# Mutating a minibinder against an AsnC family regulator

The target is an AsnC family transcriptional regulator from Actinomycetota.

Target sequence: MDATDRAILGLLQVEGRLSNLELAERVRLTPSPCLRRVRNLEEAGVITGYRAVVDPAAVGRGFQVLAYVELEGQDAETVTAFEAAVMEIDDVVECLRMFGRPDYVLRVAVPDMDSYSQLCLEKLGRLPGLDKLTSQIAMKALKPGGVLPL

Starting binder: GLVTPVLVFELDSNQSYEEKRDLLEIFKKAYYFAMASDDIEEIIEYIKDEFKEFSKKYDTEDEENFNFMIEFIREFKKLQ

Modelled complex:
């Protein structure tokens, strides 16, 4: 990956709707080699997708929580069952498996405390293999969804 | 820099569905009470009463969740 590819990635991270013509002009390529570079980055899995960046508050998901999970055990069966179940919970918008404790950190986005309480009771608290769930409610999201420095 | 108030609560796999439900209800009500009132001592007394009844009903002592809630109330109100 060279400096031109890094420039392409930098622009697309912020302006994902740039046309190939506009992108080519910005990185000083003609359209054909620019398109080829973008396709290569997509095929290589460097670009994994494109999506709108959505304001959580505007869609009624401004109440965010970091949920810390400790499992009963770390055997493959327990881990597989837990991870499969978490992937089905739409309110969980991020999930990280950690070295050490906690075993996982989940980021949850819901409308309010009532909604989070219900989610804990009906879904999170019933996750297979769950030993302990600790919730830490976010007061403010200061730098949500950053771009990668390239 | 100031300490940001954090509401923390903990659920345990050994708790029954009903115990989890009742604990979450205490946290939810205390959270909203803290948002609506400036009377720290009234909020704390409410929390003490709720945890006392919870402890009696389930024959348990949840010092960690009680302390998390009290710490939240005191820190949140310092910033008011």
């Amino acid at each position: 990956m060279d400096a031109t590819d890094r420039a392409i990635l930098g622009l697309l991270q912020v302006e994902g709707r740039l046309s190939n013509l506009e992108l080519a002009e910005r990185v000083r390529l003609t359209p054909s080699p620019c398109l080829r570079r973008v396709r290569n980055l997509e095929e290589a899995g460097v670009i994994t997708g494109y999506r709108a960046v959505v304001d959580p508050a505007a869609v009624g998901r401004g109440f965010q929580v970091l949920a810390y999970v400790e499992l009963e055990g770390q055997d493959a069966e327990t881990v597989t069952a837990f991870e499969a179940a978490v992937m089905e919970i739409d309110d969980v918008v991020e999930c990280l498996r950690m070295f050490g404790r906690p075993d996982y950190v989940l980021r949850v986005a819901v409308p309010d405390m009532d909604s989070y309480s219900q989610l804990c009771l009906e879904k999170l608290g019933r996750l297979p293999g769950l030993d302990k769930l600790t919730s830490q409610i976010a007061m403010k999201a200061l730098k949500p969804g950053g771009v990668l420095p390239l | 820099g100031l300490v940001t108030p954090v509401l923390v609560f903990e659920l345990d796999s050994n708790q029954s569905y009903e115990e989890k439900r009742d604990l979450l209800e205490i946290f939810k009500k205390a959270y909203y009470f803290a948002m609506a009132s400036d009377d720290i001592e009234e909020i704390i007394e409410y929390i003490k009463d709720e945890f006392k009844e919870f402890s009696k009903k389930y024959d348990t002592e949840d010092e960690e969740n009680f302390n998390f809630m009290i710490e939240f109330i005191r820190e949140f109100k310092k910033l008011q």

Every structure and every verdict on binding here comes from computation, not from experiment.

## Candidate 1

The binder mutations P5→A, L7→D, L11→D and F27→M are disfavored by the calculation relative to the start. Both leucines belong to a binder strand that pairs with a target strand, L7 resting against the target's I137 and L11 against its L133. D7 loses its backbone pairing, while D11 keeps the pairing but loses the side-chain contact. Aspartate probably suits these nonpolar partners poorly, though no mutation is tested alone.

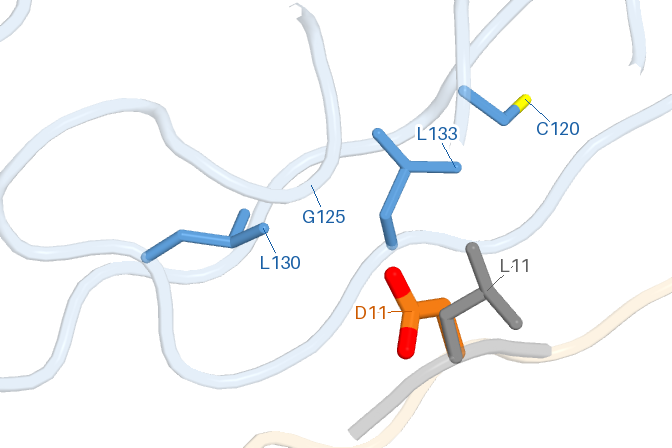
L11→D, with the old side chain in gray, the new in orange, and target residues C120, G125, L130 and L133 in blue. Only one of the repeated predictions is pictured each time, with dashes for its possible hydrogen bonds; only those that persist from model to model count as bonds in the text.

## Candidate 2

The calculation also disfavors L7→S, V8→T, L11→Q and S13→R against the start. In the loop after the strand, R13 gains salt bridges to the target's E72 and D131. However, S7 lets go of target I137, T8 takes up backbone pairing with target S135, and Q11 no longer nestles against target L133. The lost leucine contacts may outweigh the new charge pairs.

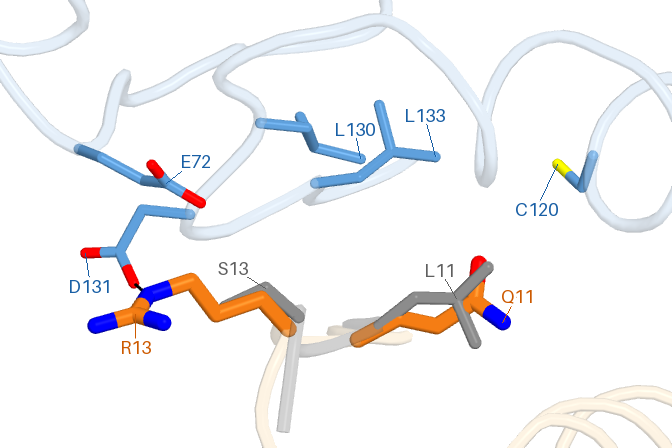
S13→R and L11→Q near target residues E72, D131 and L133.

## Candidate 3

T4→E, K28→N and Y31→H are strongly disfavored. On the binder's first helix, K28 lies against the target's M113 and forms a salt bridge with its D114, while Y31 covers target F63 and M113. N28 offers only hydrogen bonds, and H31 merely grazes the methionine. Loop residue 4 also leaves target M139, so lost nonpolar contact is a plausible common cause.

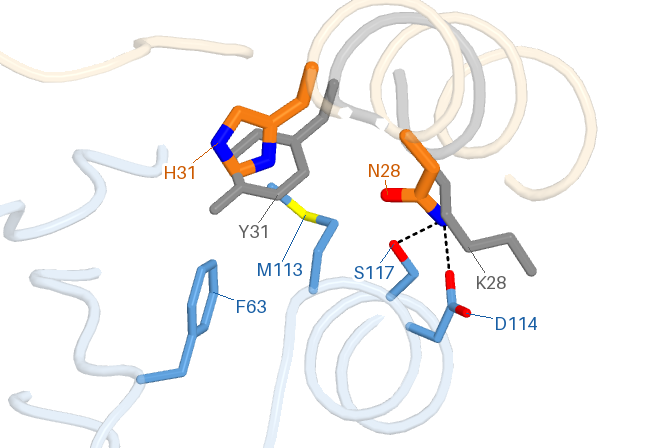
K28→N and Y31→H with target residues F63, M113, D114 and S117.

## Candidate 4

Pairing L7→A with L11→Y is disfavored by the calculation. Y11 keeps its hold on the target's L133 and adds hydrogen bonds to the target backbone at C120 and G125. A7 loses target I137, and the binder's T4 and P5 leave target M139. The tyrosine may be acceptable, with the cost arising at position 7, but this pair cannot settle that.

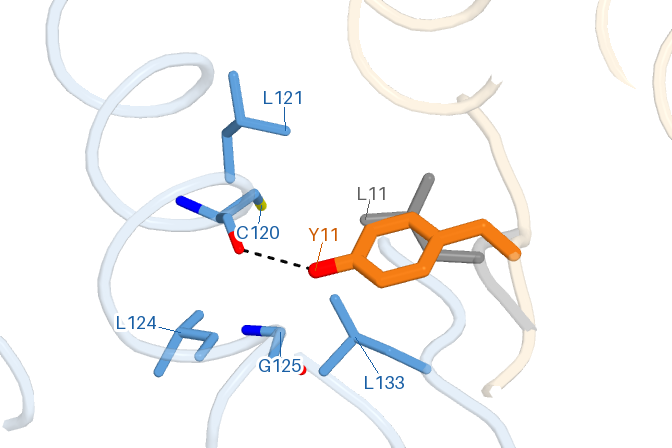
L11→Y among target residues C120, L121, L124, G125 and L133.

## Candidate 5

V8→T and E10→Q are favored by the calculation, and this candidate becomes the running best. Both sit in the binder's strand. T8 settles against the target's Q136, which valine only brushed. Q10 trades a salt bridge to target K132 for a hydrogen bond and drops its bond to target T134. Neutral polar side chains seem to suit these polar neighbors, though either mutation could carry the gain.

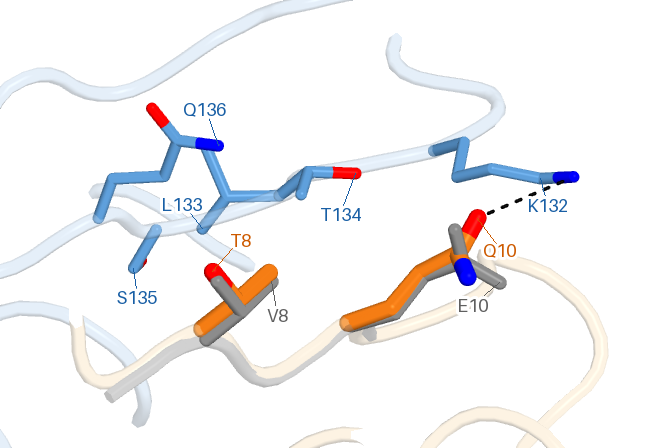
E10→Q and V8→T along the target strand from K132 to Q136.

## Candidate 6

Against the new running best, K28→L, Y32→L and F76→I are strongly disfavored. L28 still meets the target's M113 and D114 but cannot form the salt bridge. L32 loses both of those residues, and I76, on the third helix, loses target M139. This suggests that hydrophobicity alone is not enough where a methionine sits beside an aspartate.

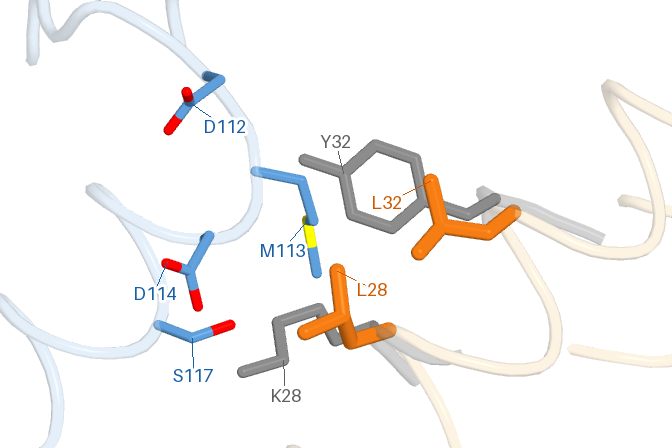
K28→L and Y32→L beside target residues D112, M113, D114 and S117.

## Candidate 7

The calculation favors V3→G, D12→T, S13→K and K20→R, and all four carry forward. T12 removes a negative charge close to the target's D131. K13 keeps the backbone bond to that aspartate and extends to target E72. R20 bonds to the backbone of target G125 as lysine did, and position 3 has no stable contact. A better charge match with this acidic patch is the likeliest explanation.

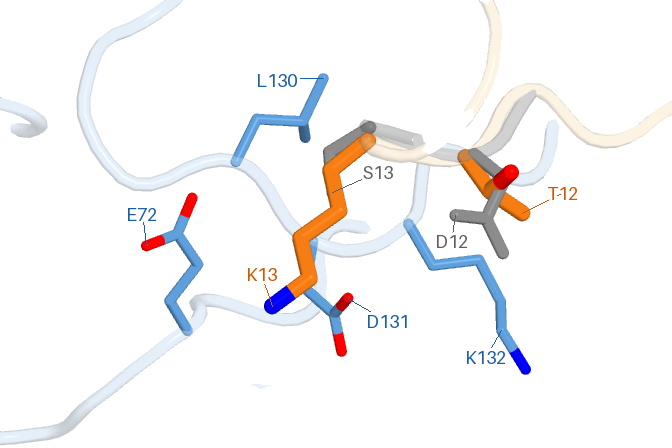
S13→K and D12→T with target residues E72, L130, D131 and K132.

## Candidate 8

T8→N, F9→I, Y17→H and R21→G are together disfavored. F9 reaches from the strand to Y116 and C120 on a target helix, whereas I9 keeps only the backbone bond to target S135. H17 loses the hydrogen bond to target E122, and G21 and N8 retain little contact with target L121 and Q136, respectively. Each mutation thins the interface, so the cost may be shared.

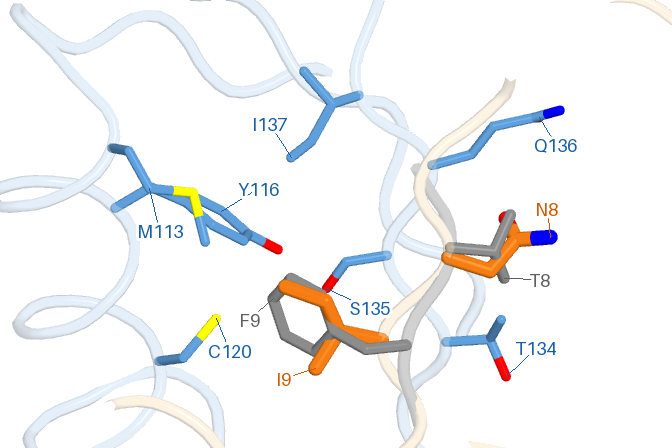
F9→I and T8→N near target residues Y116, C120, S135 and Q136.

## Candidate 9

With L2→S, Q10→E, S37→I and F76→Y, the calculation shows no real preference, and the running best stays. E10 restores the salt bridge to the target's K132 and, like Q10 in the running best, hydrogen-bonds to target T134. The other positions make no lasting contact. Position 10 appears to accept either residue.

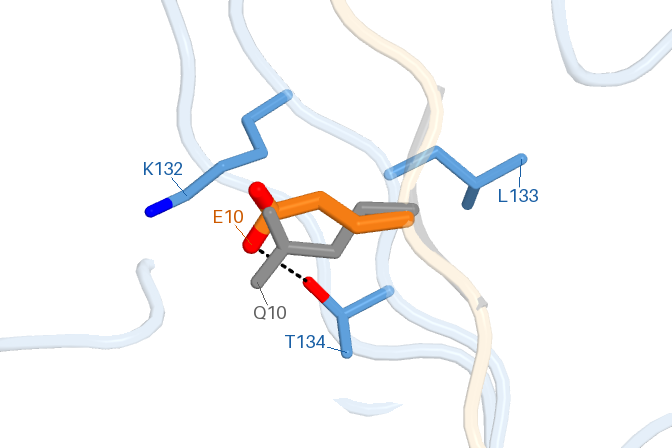
Q10→E beside target residues K132, L133 and T134.

## Candidate 10

The combination K13→I, F27→V, K28→Y and Y31→R is disfavored by the calculation. I13 preserves the lysine's contacts, and V27 gains contact with the target's M113. But Y28 gives up the salt bridge to target D114, R31 only skims target F63 and M113, and the binder's Y32 loses its close fit. The helix mutations look the more likely cause.

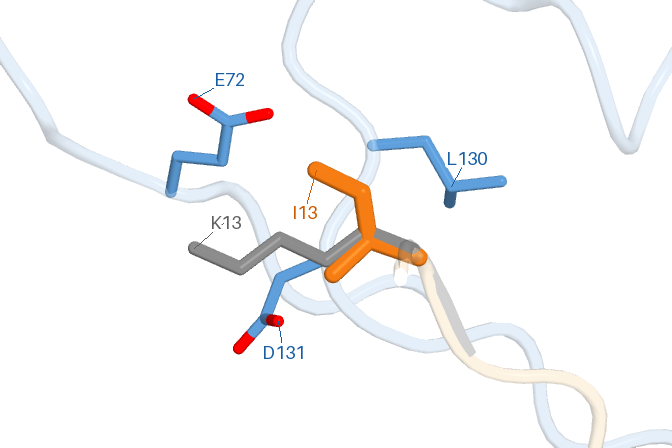
K13→I near target residues E72, L130 and D131.

## Candidate 11

L11→F, K13→I, Y17→R and L24→F are strongly disfavored. F11 loses the side-chain fit with the target's L133, and I13 no longer reaches target E72. R17 drops the hydrogen bond to target E122 and puts a positive charge near target R126. F24 shifts from target L121 toward M113, Y116 and S117 on the same helix. Crowding by the larger rings and charge repulsion could both contribute.

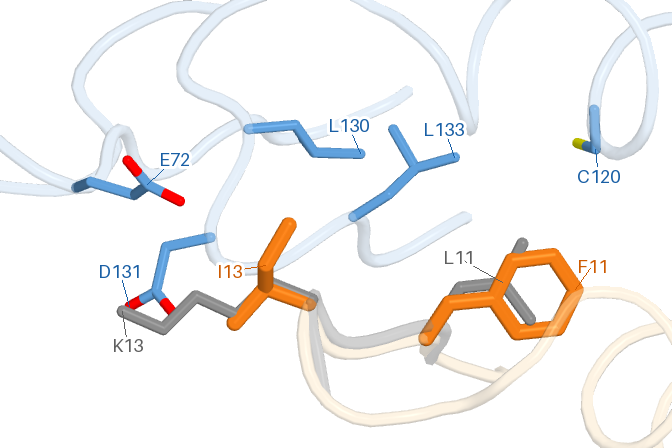
L11→F and K13→I with target residues E72, C120, D131 and L133.

## Candidate 12

The calculation strongly disfavors Q10→H, K13→M and Y32→D. H10 retains the hydrogen bond to the target's T134, and M13 keeps backbone pairing with target D131 while leaving target E72. The starkest change is at position 32, which loses its hold on target M113 and D114. A short acid probably cannot cover the methionine and may be repelled by the aspartate.

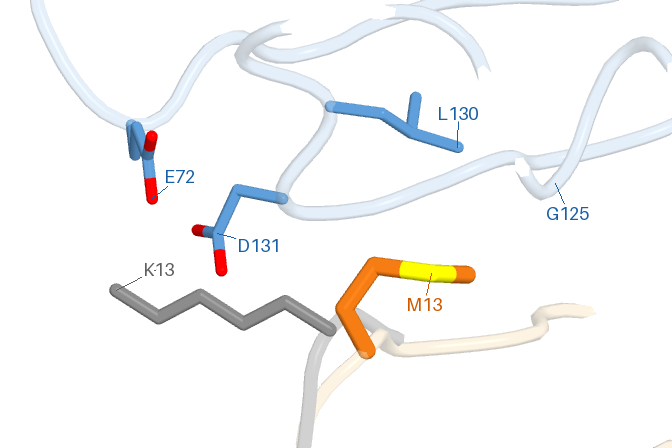
K13→M among target residues E72, G125, L130 and D131.

## Candidate 13

F27→I, F33→A and E71→Q are favored by the calculation and join the running best. Position 27 only brushes the target's M113 before and after, and the other two helix positions have no stable target contact. Elsewhere, the binder's F9 gains contact with target M113, and its Y17 fits more closely against target E122. The mutated residues' own contacts do not explain the gain.

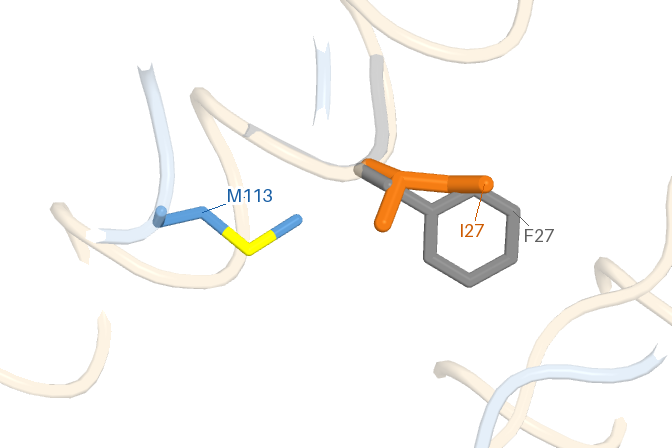
F27→I beside the target's M113.

## Candidate 14

Adding L2→W and L11→D is strongly disfavored. Position 2 has no lasting target contact with either residue. D11, however, loses both the backbone pairing and the side-chain contact that leucine made with the target's L133. That points to position 11, where a carboxylate would have to shed water to enter nonpolar surroundings.

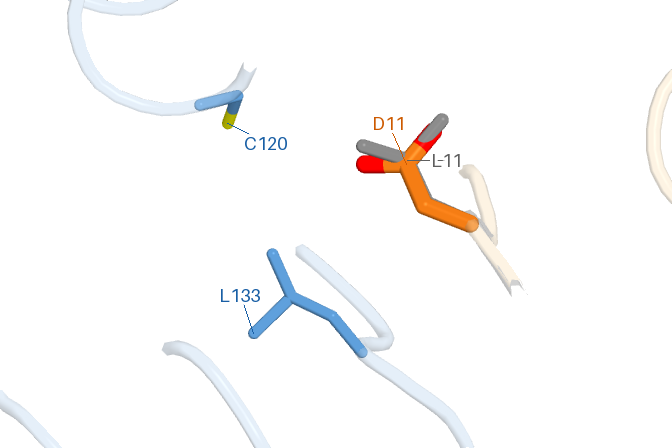
L11→D with target residues C120 and L133.

## Candidate 15

Q10→E, L11→K, K13→L and Y17→F are disfavored by a wide margin. The binder shifts: K11 leaves the target's L133, forms a salt bridge with target E72 and takes over backbone pairing with target D131. L13 loses contact, the binder's L7 leaves target I137, and F17 lacks the hydroxyl that bonded to target E122. Even with E10 bridging to target K132, new charge pairs apparently cannot make up for a slipped strand.

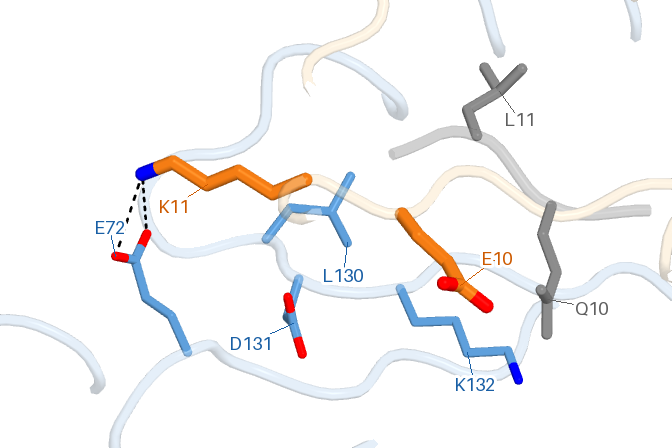
L11→K and Q10→E near target residues E72, D131 and K132, with the old binder laid onto the new pose.

## Candidate 16

E19→V, R21→K and F76→Y are neither favored nor disfavored, so they are not kept. K21 rests against the target's L121 as arginine did, presumably through the hydrocarbon stem they share. Positions 19 and 76 make no stable contact either way.

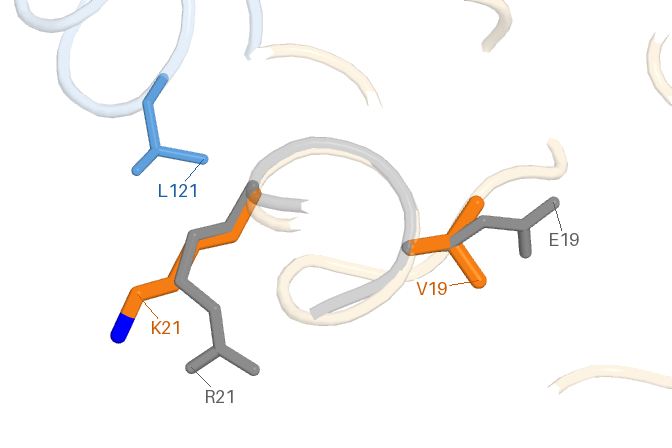
R21→K and E19→V with the target's L121.

## What this target wants from a binder

The overall best is candidate 13, which the calculation strongly favors over the start and whose interface is predicted with confidence. It carries V3→G, V8→T, E10→Q, D12→T, S13→K, K20→R, F27→I, F33→A and E71→Q.

Final binder: GLGTPVLTFQLTKNQSYEERRDLLEIIKKAYYAAMASDDIEEIIEYIKDEFKEFSKKYDTEDEENFNFMIQFIREFKKLQ

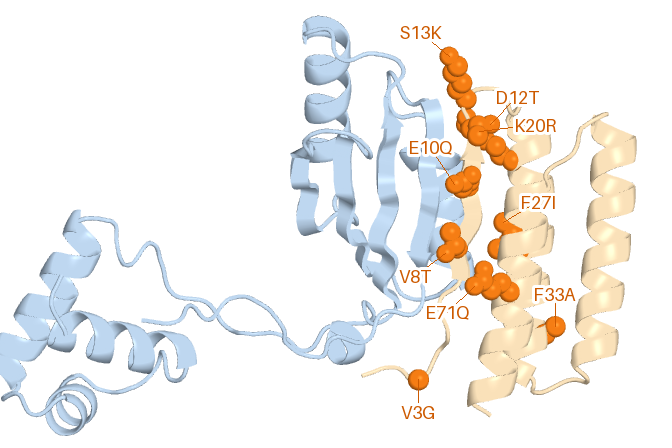
The final complex, with the target in pale blue, the binder in pale orange and side chains that differ from the start as orange spheres.

Since mutations always come in groups, preferences at single positions are inferences. The predictions favor a binder strand whose L7, F9 and L11 pair with the target's I137, S135 and L133, with the leucines supplying nonpolar contact and the ring reaching the target helix. The positions between can be polar: threonine at 8, and glutamine or glutamate at 10. Near the target's acidic E72 and D131, the favored combination is a neutral residue at 12 and lysine at 13.

On the binder's first helix, the predictions favor Y17, R21 and L24 around the target's L121, with the tyrosine bonding to target E122 and lysine tolerated at 21. Further along, they favor K28 for its salt bridge to target D114, and tyrosines at 31 and 32 to cover the target's F63 and M113 patch.

The changes to avoid, by these predictions, are small or polar residues at 7, charges at 11, like charges facing the target's D114, R126 or D131, and loss of the aromatic rings at the interface. A new salt bridge is not expected to repay broken strand pairing.